# Tuning a helical minibinder against a Streptomyces STAS domain

The starting design is a 75-residue minibinder that rests its second and third helices on a mostly helical face of a STAS domain-containing protein from Streptomyces. All structures here are predictions, and the binding outcomes are computed from them rather than measured.

Target: MSDAPQYKATSGTDGVEVTVATGSTTITTRTDRGSAVVTVVGDLDVYTAFAFRMRLTALAAAVDGDVVCDLTAVTVFDSTSIGVLVGAFKATCARSQRRRLRVVACGDAVRKSLRVTGLDHVMPVHETLTAALAASASAPTPVKDTSP

Starting design: SRDEREAKELIKEVRKLLKAKLPPTERDVNRIFGAIERAAKMMLKLAEEGSEESERLIKIFRKLFRKLIKKFMKQ

Predicted structure:
């Protein structure tokens, strides 16, 4: 890895967009109407998994709404990628088990992997980011630590 | 194959974990999610092999995976 991570913030009062570049992969995190949104352009491999995991865990802790992982620009999806999503699911549900980890994917690589593992039964899969955000916005805000 | 042999060992480990008493502690939650991750990774490896034994093991893992998730969601 020859370059330092590239930081670009587009500020707003509620949603800071942060982009980290690692090699040819970029990871962008932001909030949207109370939901966390993480977008990956490039591959989720062993070199990018640490950055993704760190960003995703911090973002999941910072919001009370759903977490949306936009993987539409991911073409290579391997077992390391699965590990990152499982970690994201754990982080999302640790605060409230009513929260959902939503995945946006339209390519066969991501969708096939989720189907084989059965993860698509615990993380809703949407074809577009717009659909995922609409579903997240219609869900009731989770009640923190007050309901079993 | 080596993956099929490892899958059988992981199945034994997961079954032991499913017998653990409830409610799960934070350590138990970490072990449950570790097992979920390892099972999912193993299912992807087995799917690449495509043999009848691999497909049989994937079906076993999918059942155990759902039980692991259910165990976590009870905390």
């Amino acid at each position: 890895m020859s370059d330092a991570p590239q930081y670009k913030a587009t500020s707003g009062t509620d949603g800071v967009e942060v982009t980290v570049a690692t090699g040819s992969t970029t990871i962008t995190t932001r909030t949207d109407r109370g939901s966390a949104v993480v977008t990956v352009v490039g591959d989720l491999d062993v070199y990018t998994a640490f950055a993704f995991r760190m960003r995703l865990t911090a973002l999941a802790a910072a919001v009370d709404g759903d977490v949306v992982c936009d993987l539409t620009a991911v073409t290579v999806f391997d077992s390391t990628s699965i590990g990152v999503l499982v970690g994201a699911f754990k982080a999302t549900c640790a605060r409230s088990q009513r929260r959902r980890l939503r995945v946006v994917a339209c390519g066969d690589a991501v969708r096939k992997s989720l189907r084989v593992t059965g993860l698509d039964h615990v993380m809703p899969v949407h074809e577009t980011l717009t659909a995922a955000l609409a579903a997240s916005a219609s869900a009731p805000t989770p009640v923190k630590d007050t309901s079993p | 194959s080596r993956d099929e042999r490892e899958a059988k060992e992981l199945i034994k480990e997961v079954r032991k974990l499913l017998k653990a008493k409830l409610p799960p502690t934070e350590r138990d939650v970490n072990r449950i999610f570790g097992a979920i991750e390892r099972a999912a990774k193993m299912m992807l490896k087995l799917a690449e092999e495509g043999s009848e034994e691999s497909e049989r093991l994937i079906k076993i893992f999918r059942k155990l995976f759902r039980k692991l998730i259910k165990k976590f969601m009870k905390q």

Below, residues numbered up to 75 are the binder's, and higher numbers are the target's. On helix 2, Asn30 hydrogen-bonds to Lys90, Phe33 and Ile36 cover Phe89 and Val86, and Ala40, Met43 and Leu44 gather around Thr117. On helix 3, Arg62 hydrogen-bonds to the backbone of Arg115 and Val116, while Phe65, Ile69, Phe72 and Met73 add nonpolar contacts.

Each variant is built on, and compared with, the best so far: the working design.

## E37R, R66E and I69F

What do two charge reversals and a larger side chain at 69 do?

Result: Computed binding goes down. Arg37 loses the Val86 contact Glu37 had, and Glu66 still only grazes His121. Phe69 keeps Phe89 and Val122, but Phe65, Phe72 and Met73 lose contacts, suggesting that helix 3 sits less snugly.

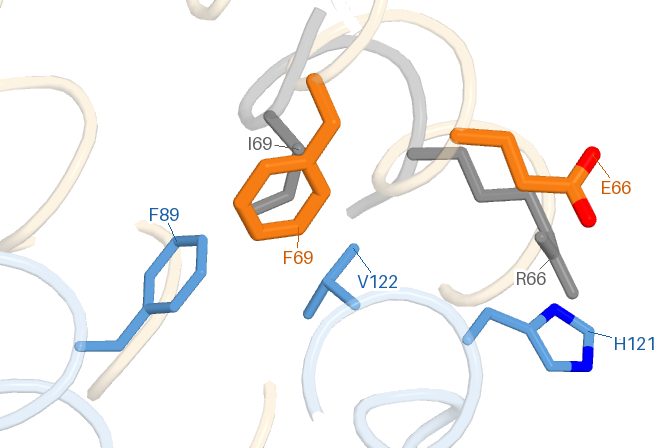
I69F and R66E near Phe89, His121 and Val122, with old side chains gray, new ones orange and target residues blue. In every panel, a dashed line is a polar contact in that particular model; the text goes by what most predictions agree on, which may be fewer bonds.

## E37D and R62M

How does a shorter acid on helix 2 fare alongside an uncharged residue on helix 3?

Result: Predicted affinity is far lower, and no reliable pose emerges. Methionine cannot donate Arg62's hydrogen bonds to the target backbone, a plausible cause, though Asp37 may contribute.

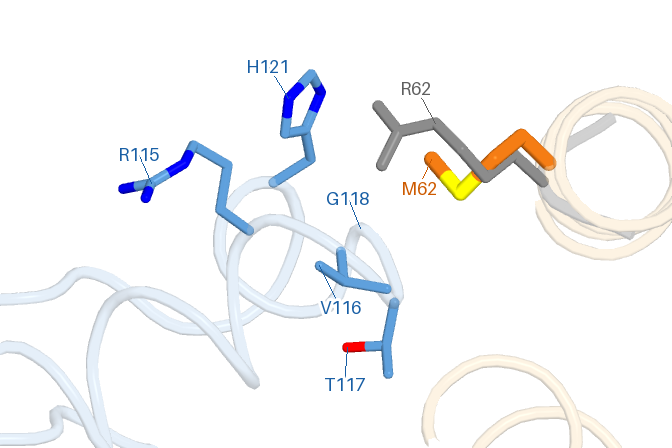
R62M near Arg115 and Val116, with the variant laid onto the earlier pose.

## A40R and R62D

What if position 40 gains an arginine and position 62 turns acidic?

Result: Computed binding drops sharply, leaving the placement uncertain. Arginine may not fit where little Ala40 meets Thr117, and aspartate cannot donate hydrogen bonds to backbone carbonyls.

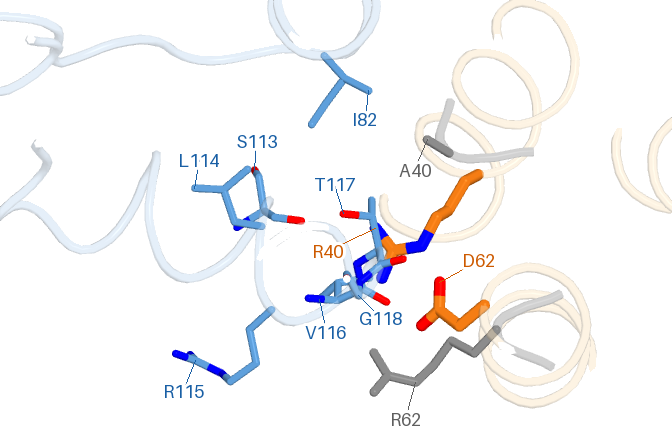
R62D and A40R near Ile82, Arg115, Val116 and Thr117, overlaid on the earlier pose.

## K41R and M73S

How does the design take a conservative swap and a shorter residue near its C-terminus?

Result: Predicted affinity is lower. Arg41 lies against Ser79 as lysine did, but Ser73 hardly reaches Gln97, which methionine touched. Leu44 and Phe65 also lose contacts with Ser79 and Gly118.

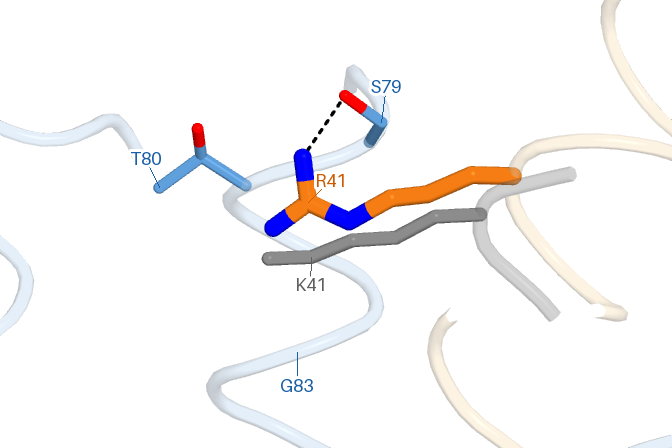
K41R beside Ser79, Thr80 and Gly83.

## F33R and F65Y

What happens when two phenylalanines become more polar?

Result: Computed binding holds about level. Arg33 gives up Phe89 and Lys90, and Tyr65 trades Gly118 for Thr117. The binder shifts, losing Asn30's hydrogen bond but bringing Ala40 to Ile82 and Phe72 to Val86, which may compensate.

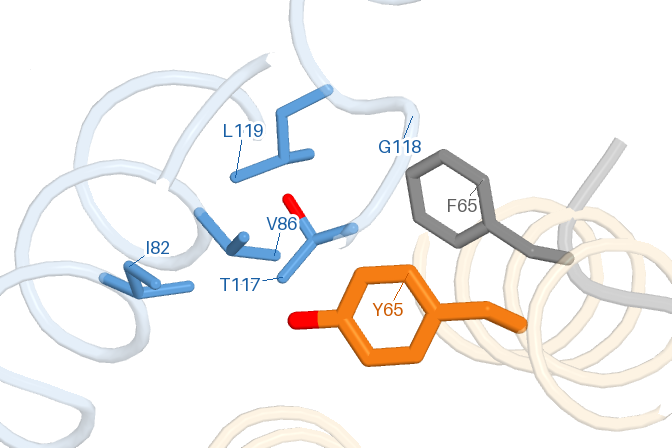
F65Y among Ile82, Val86, Thr117 and Leu119.

## K41Y and R66Q

What comes of neutralizing a positive charge on each contacting helix?

Result: Computed binding goes down. Tyr41 keeps Ser79 and Gln66 settles against His121, but Phe65 leaves Gly118 and Leu119, and Phe72 leaves Cys93. That lost packing may outweigh the gain.

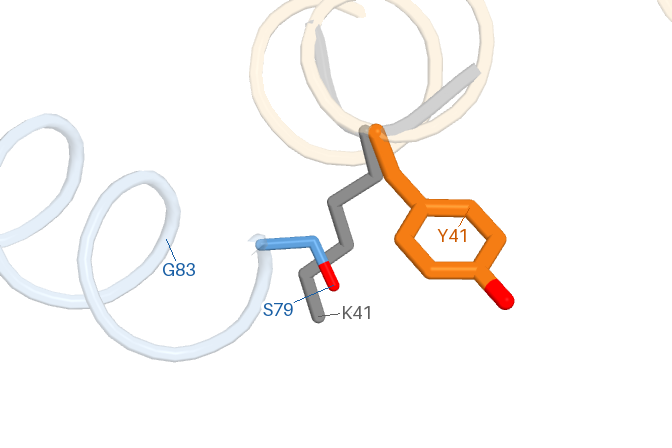
K41Y beside Ser79 and Gly83.

## A40Y and M73Y

How do tyrosines fare at positions 40 and 73?

Result: Predicted affinity is much lower, with no dependable pose. Tyrosine may be too bulky for Ala40's spot against Thr117, though this pair cannot separate the two mutations.

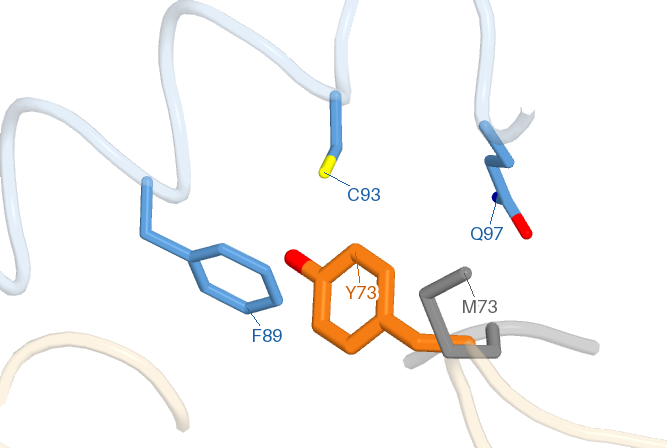
M73Y near Phe89, Cys93 and Gln97, overlaid on the earlier pose.

## A47S and M73Y

And if Tyr73 is paired with a serine on helix 2?

Result: Computed binding goes up, and both mutations enter the working design. Tyr73 keeps Gln97 and spreads onto Phe89 and Cys93, while Ser47, like alanine, only brushes Val116. The broader contact may help here, and it points to Tyr40 as the previous variant's problem.

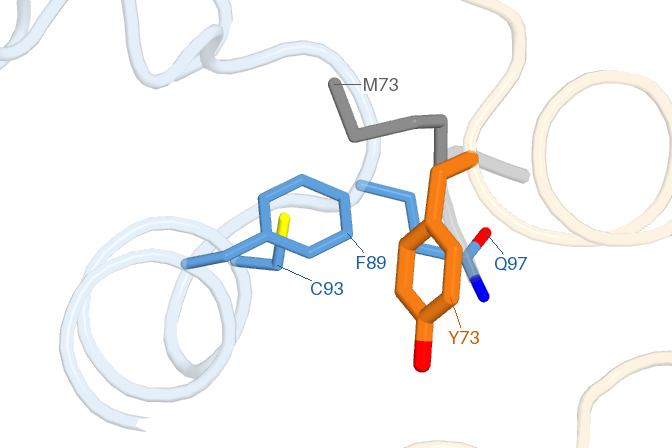
M73Y against Phe89, Cys93 and Gln97, with the old binder laid onto the new pose.

## N30T, R62F and R66P

What follows from replacing an asparagine and two helix 3 arginines?

Result: Predicted affinity falls steeply, and the binder cannot be placed reliably. In the working design, Asn30 bonds to Lys90, Arg62 to Asp120 and the Arg115 backbone, and both arginines to His121. Phenylalanine and proline cannot supply those side-chain bonds, and proline may also disrupt the helix.

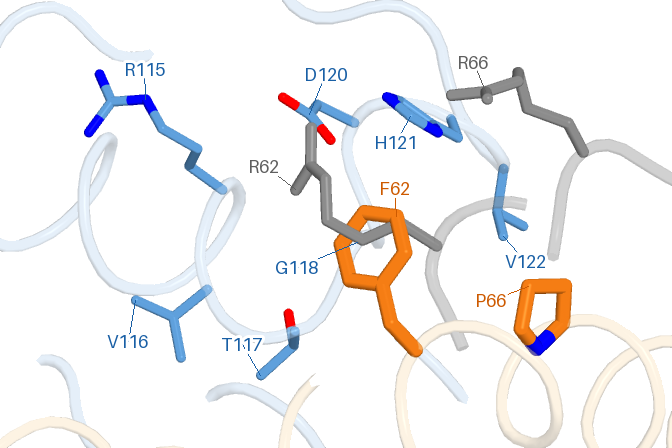
R62F and R66P near Arg115, Asp120 and His121.

## F33G, R66Y and Y73M

What if 33 loses its side chain, 66 turns aromatic and 73 returns to methionine?

Result: Predicted affinity is higher, making this the working design. Gly33 leaves the interface and the binder shifts. Tyr66 meets Val122 instead of His121, Met73 covers Phe89, Lys90 and Cys93, and Leu44 gains Ser113 and Val116. The new seating may outweigh the lost hydrogen bonds at 30 and 66, but no single mutation can be credited.

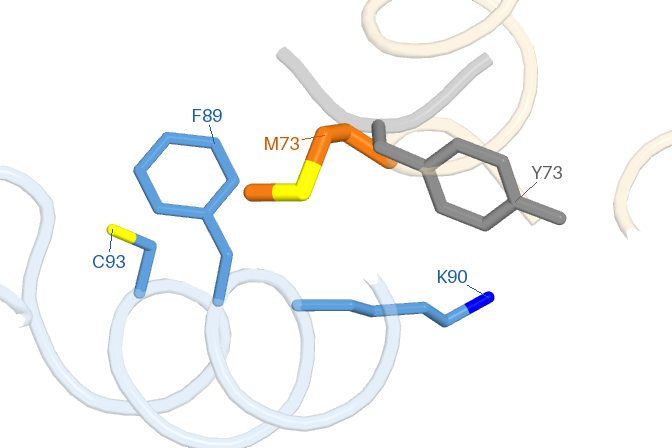
Y73M against Phe89, Lys90 and Cys93, with the old binder laid onto the new pose.

## I36F and M73Y

How does this design respond to aromatic rings at 36 and 73?

Result: Computed binding goes down a long way. Phe36 adds Phe89 to its Val86 contact, but Ile69 and Phe72 lose Val86, Tyr66 loses Val122, and Tyr73 misses Cys93. The rings may crowd helix 3 away, so Tyr73's value seems to depend on its surroundings.

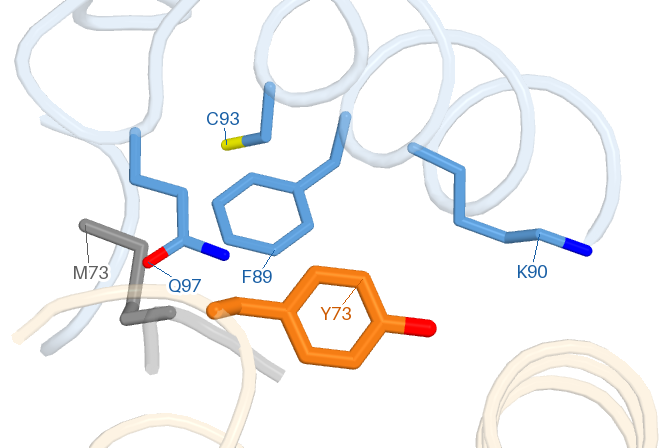
M73Y near Phe89, Lys90 and Cys93, with the old binder laid onto the new pose.

## F72M and M73S

What does trimming the end of helix 3 do?

Result: Predicted affinity is lower. Met72 keeps Val86 and Lys90 but loses the backbone hydrogen bond to Lys90. Ser73 skims Phe89 and Lys90 and misses Cys93, so serine again looks too short.

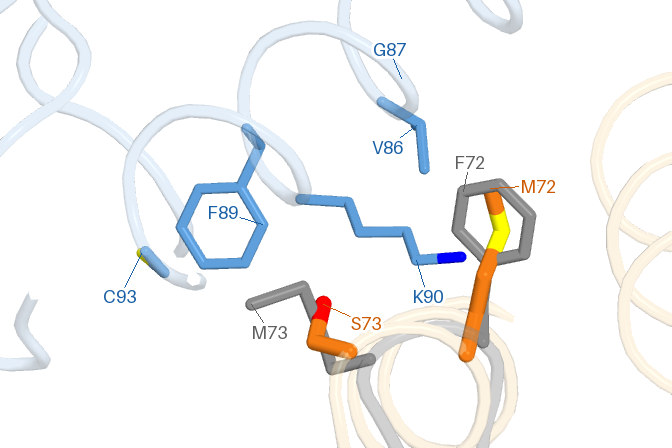
F72M and M73S near Val86, Phe89, Lys90 and Cys93.

## K12A and K41R

What about replacing a lysine on each of helices 1 and 2?

Result: Computed binding is essentially unchanged. Position 12 has no lasting target contact, and Arg41 rests a little more fully on Ser79. This tolerance suggests Ser73 caused the earlier loss with K41R.

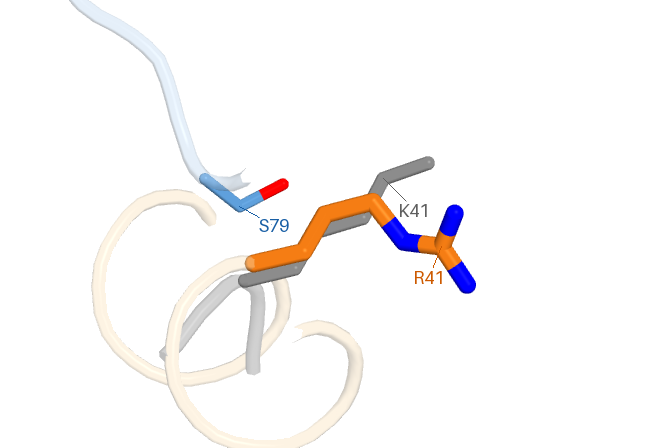
K41R beside Ser79.

## E37V and S47H

How do valine and histidine suit helix 2?

Result: Predicted affinity stays about the same. Val37 touches Ser79 where glutamate touched Gly83, and His47 adds Lys112 to its Val116 contact. Glu37's charge appears dispensable.

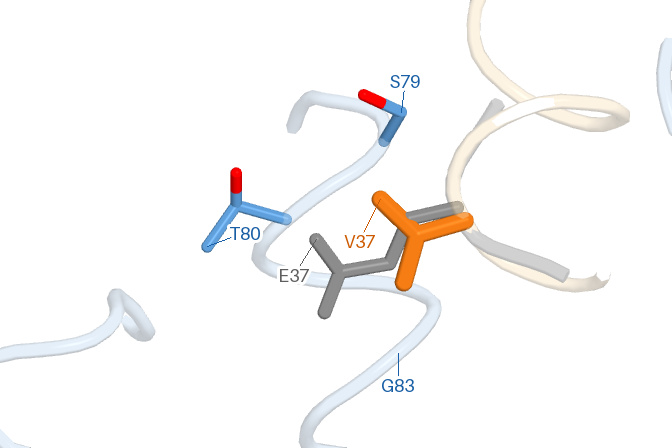
E37V near Ser79, Thr80 and Gly83.

## L44Q, Y66R and I69L

What if 44 turns polar, 66 reverts to arginine and 69 becomes leucine?

Result: Computed binding goes down. Gln44 hydrogen-bonds to Ser113 but gives up leucine's packing on Val116. Arg66 loses Val122, which Leu69 picks up at the expense of Phe89. The new polar contact apparently cannot repay the lost nonpolar ones.

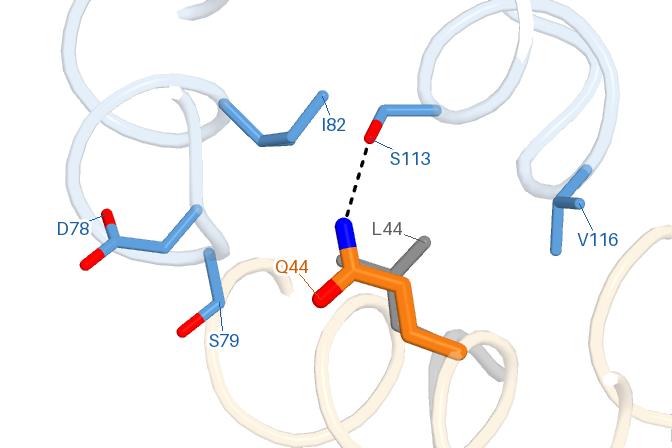
L44Q near Ser79, Ile82, Ser113 and Val116.

## E37V, K41R and Q75L

How do Val37 and Arg41 combine with a leucine in the tail?

Result: Predicted affinity barely moves. Val37 and Arg41 both lie against Ser79, while Leu75, like glutamine, only grazes Lys90.

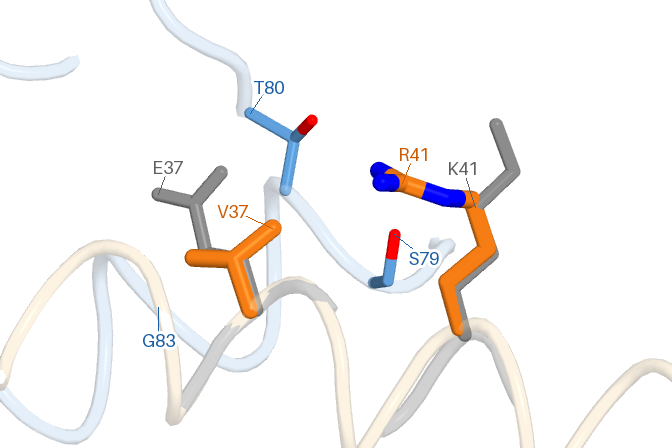
E37V and K41R near Ser79, Thr80 and Gly83.

## K19A and E49V

What happens when helices 1 and 2 each lose a charge?

Result: Computed binding remains level. Neither position makes lasting contact with the target, before or after.

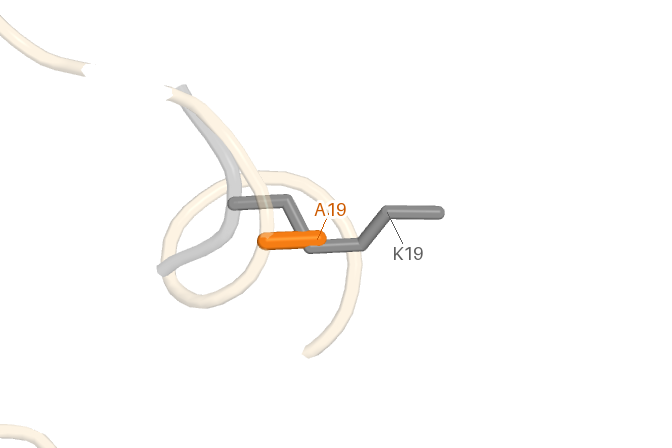
K19A, with no target residue close enough to draw.

## E9R and K41R

What does a charge reversal on helix 1 do alongside Arg41?

Result: Predicted affinity is about as before. Position 9 stays off the interface, and Arg41 only brushes Ser79, as lysine does.

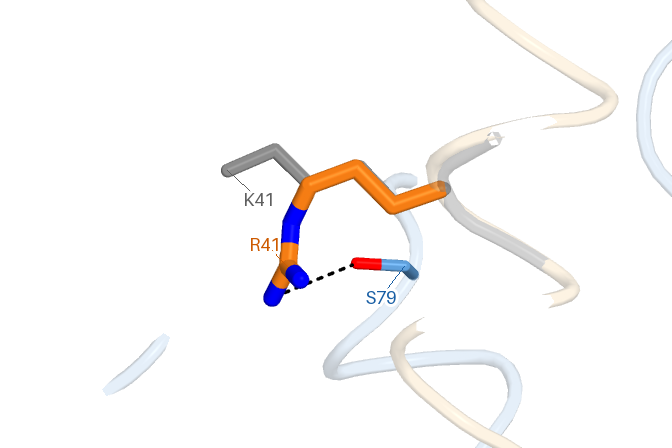
K41R next to Ser79.

## E37R, A40S and I69E

How does the design handle arginine at 37 and polar residues at 40 and 69?

Result: Computed binding falls heavily, with no trustworthy pose. Glu69 would put a charge where isoleucine meets Val86 and Phe89, and Ser40 a hydroxyl beside Ile82. Either could be costly, and Arg37 may add to the loss.

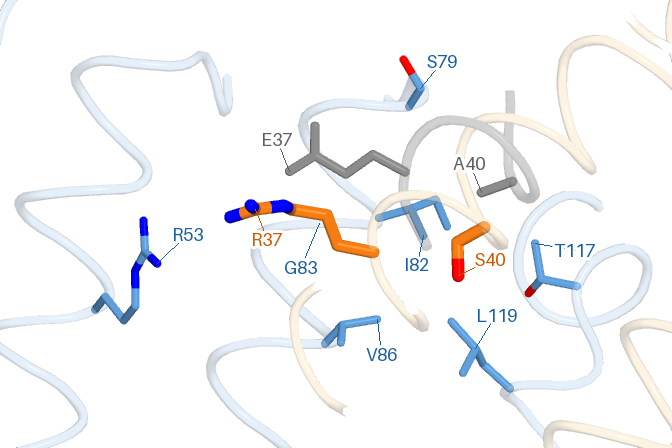
E37R and A40S near Ser79, Ile82, Gly83 and Val86.

## What this target wants

The best design carries F33G, A47S and R66Y, with Met73 restored. Its predicted affinity is far higher than the start's, and its interface is modelled with confidence.

Final design: SRDEREAKELIKEVRKLLKAKLPPTERDVNRIGGAIERAAKMMLKLSEEGSEESERLIKIFRKLFYKLIKKFMKQ

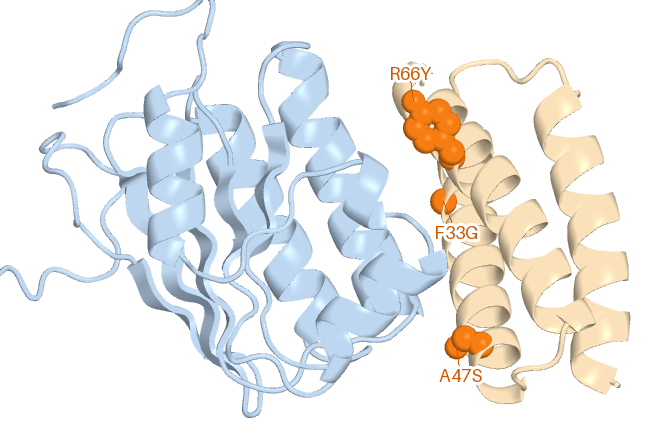
The final complex, with the target pale blue, the binder pale orange and side chains that differ from the start as orange spheres.

The predictions favor close nonpolar packing: Ile36, Ile69 and Phe72 around Val86, Met43 and Phe65 on Thr117, Leu44 on Val116, Tyr66 on Val122, and a long side chain such as Met73 across Phe89 and Cys93. They also favor tiny Ala40 against Ser79 and Ile82, and Arg62 bonding to the Val116 backbone. Every variant replacing either loses its pose, though always with other mutations present. At the edge, Glu48 forms a salt bridge with Lys112.

Position 33 needs no side chain in this pose, and 37, 41, 47 and the tested helix 1 sites allow some variety. The predictions argue against extra bulk at 36 or 40, polar residues at 44 or 69, serine at 73, proline within helix 3, and arginine or aspartate at 37, although each was tried only in combination.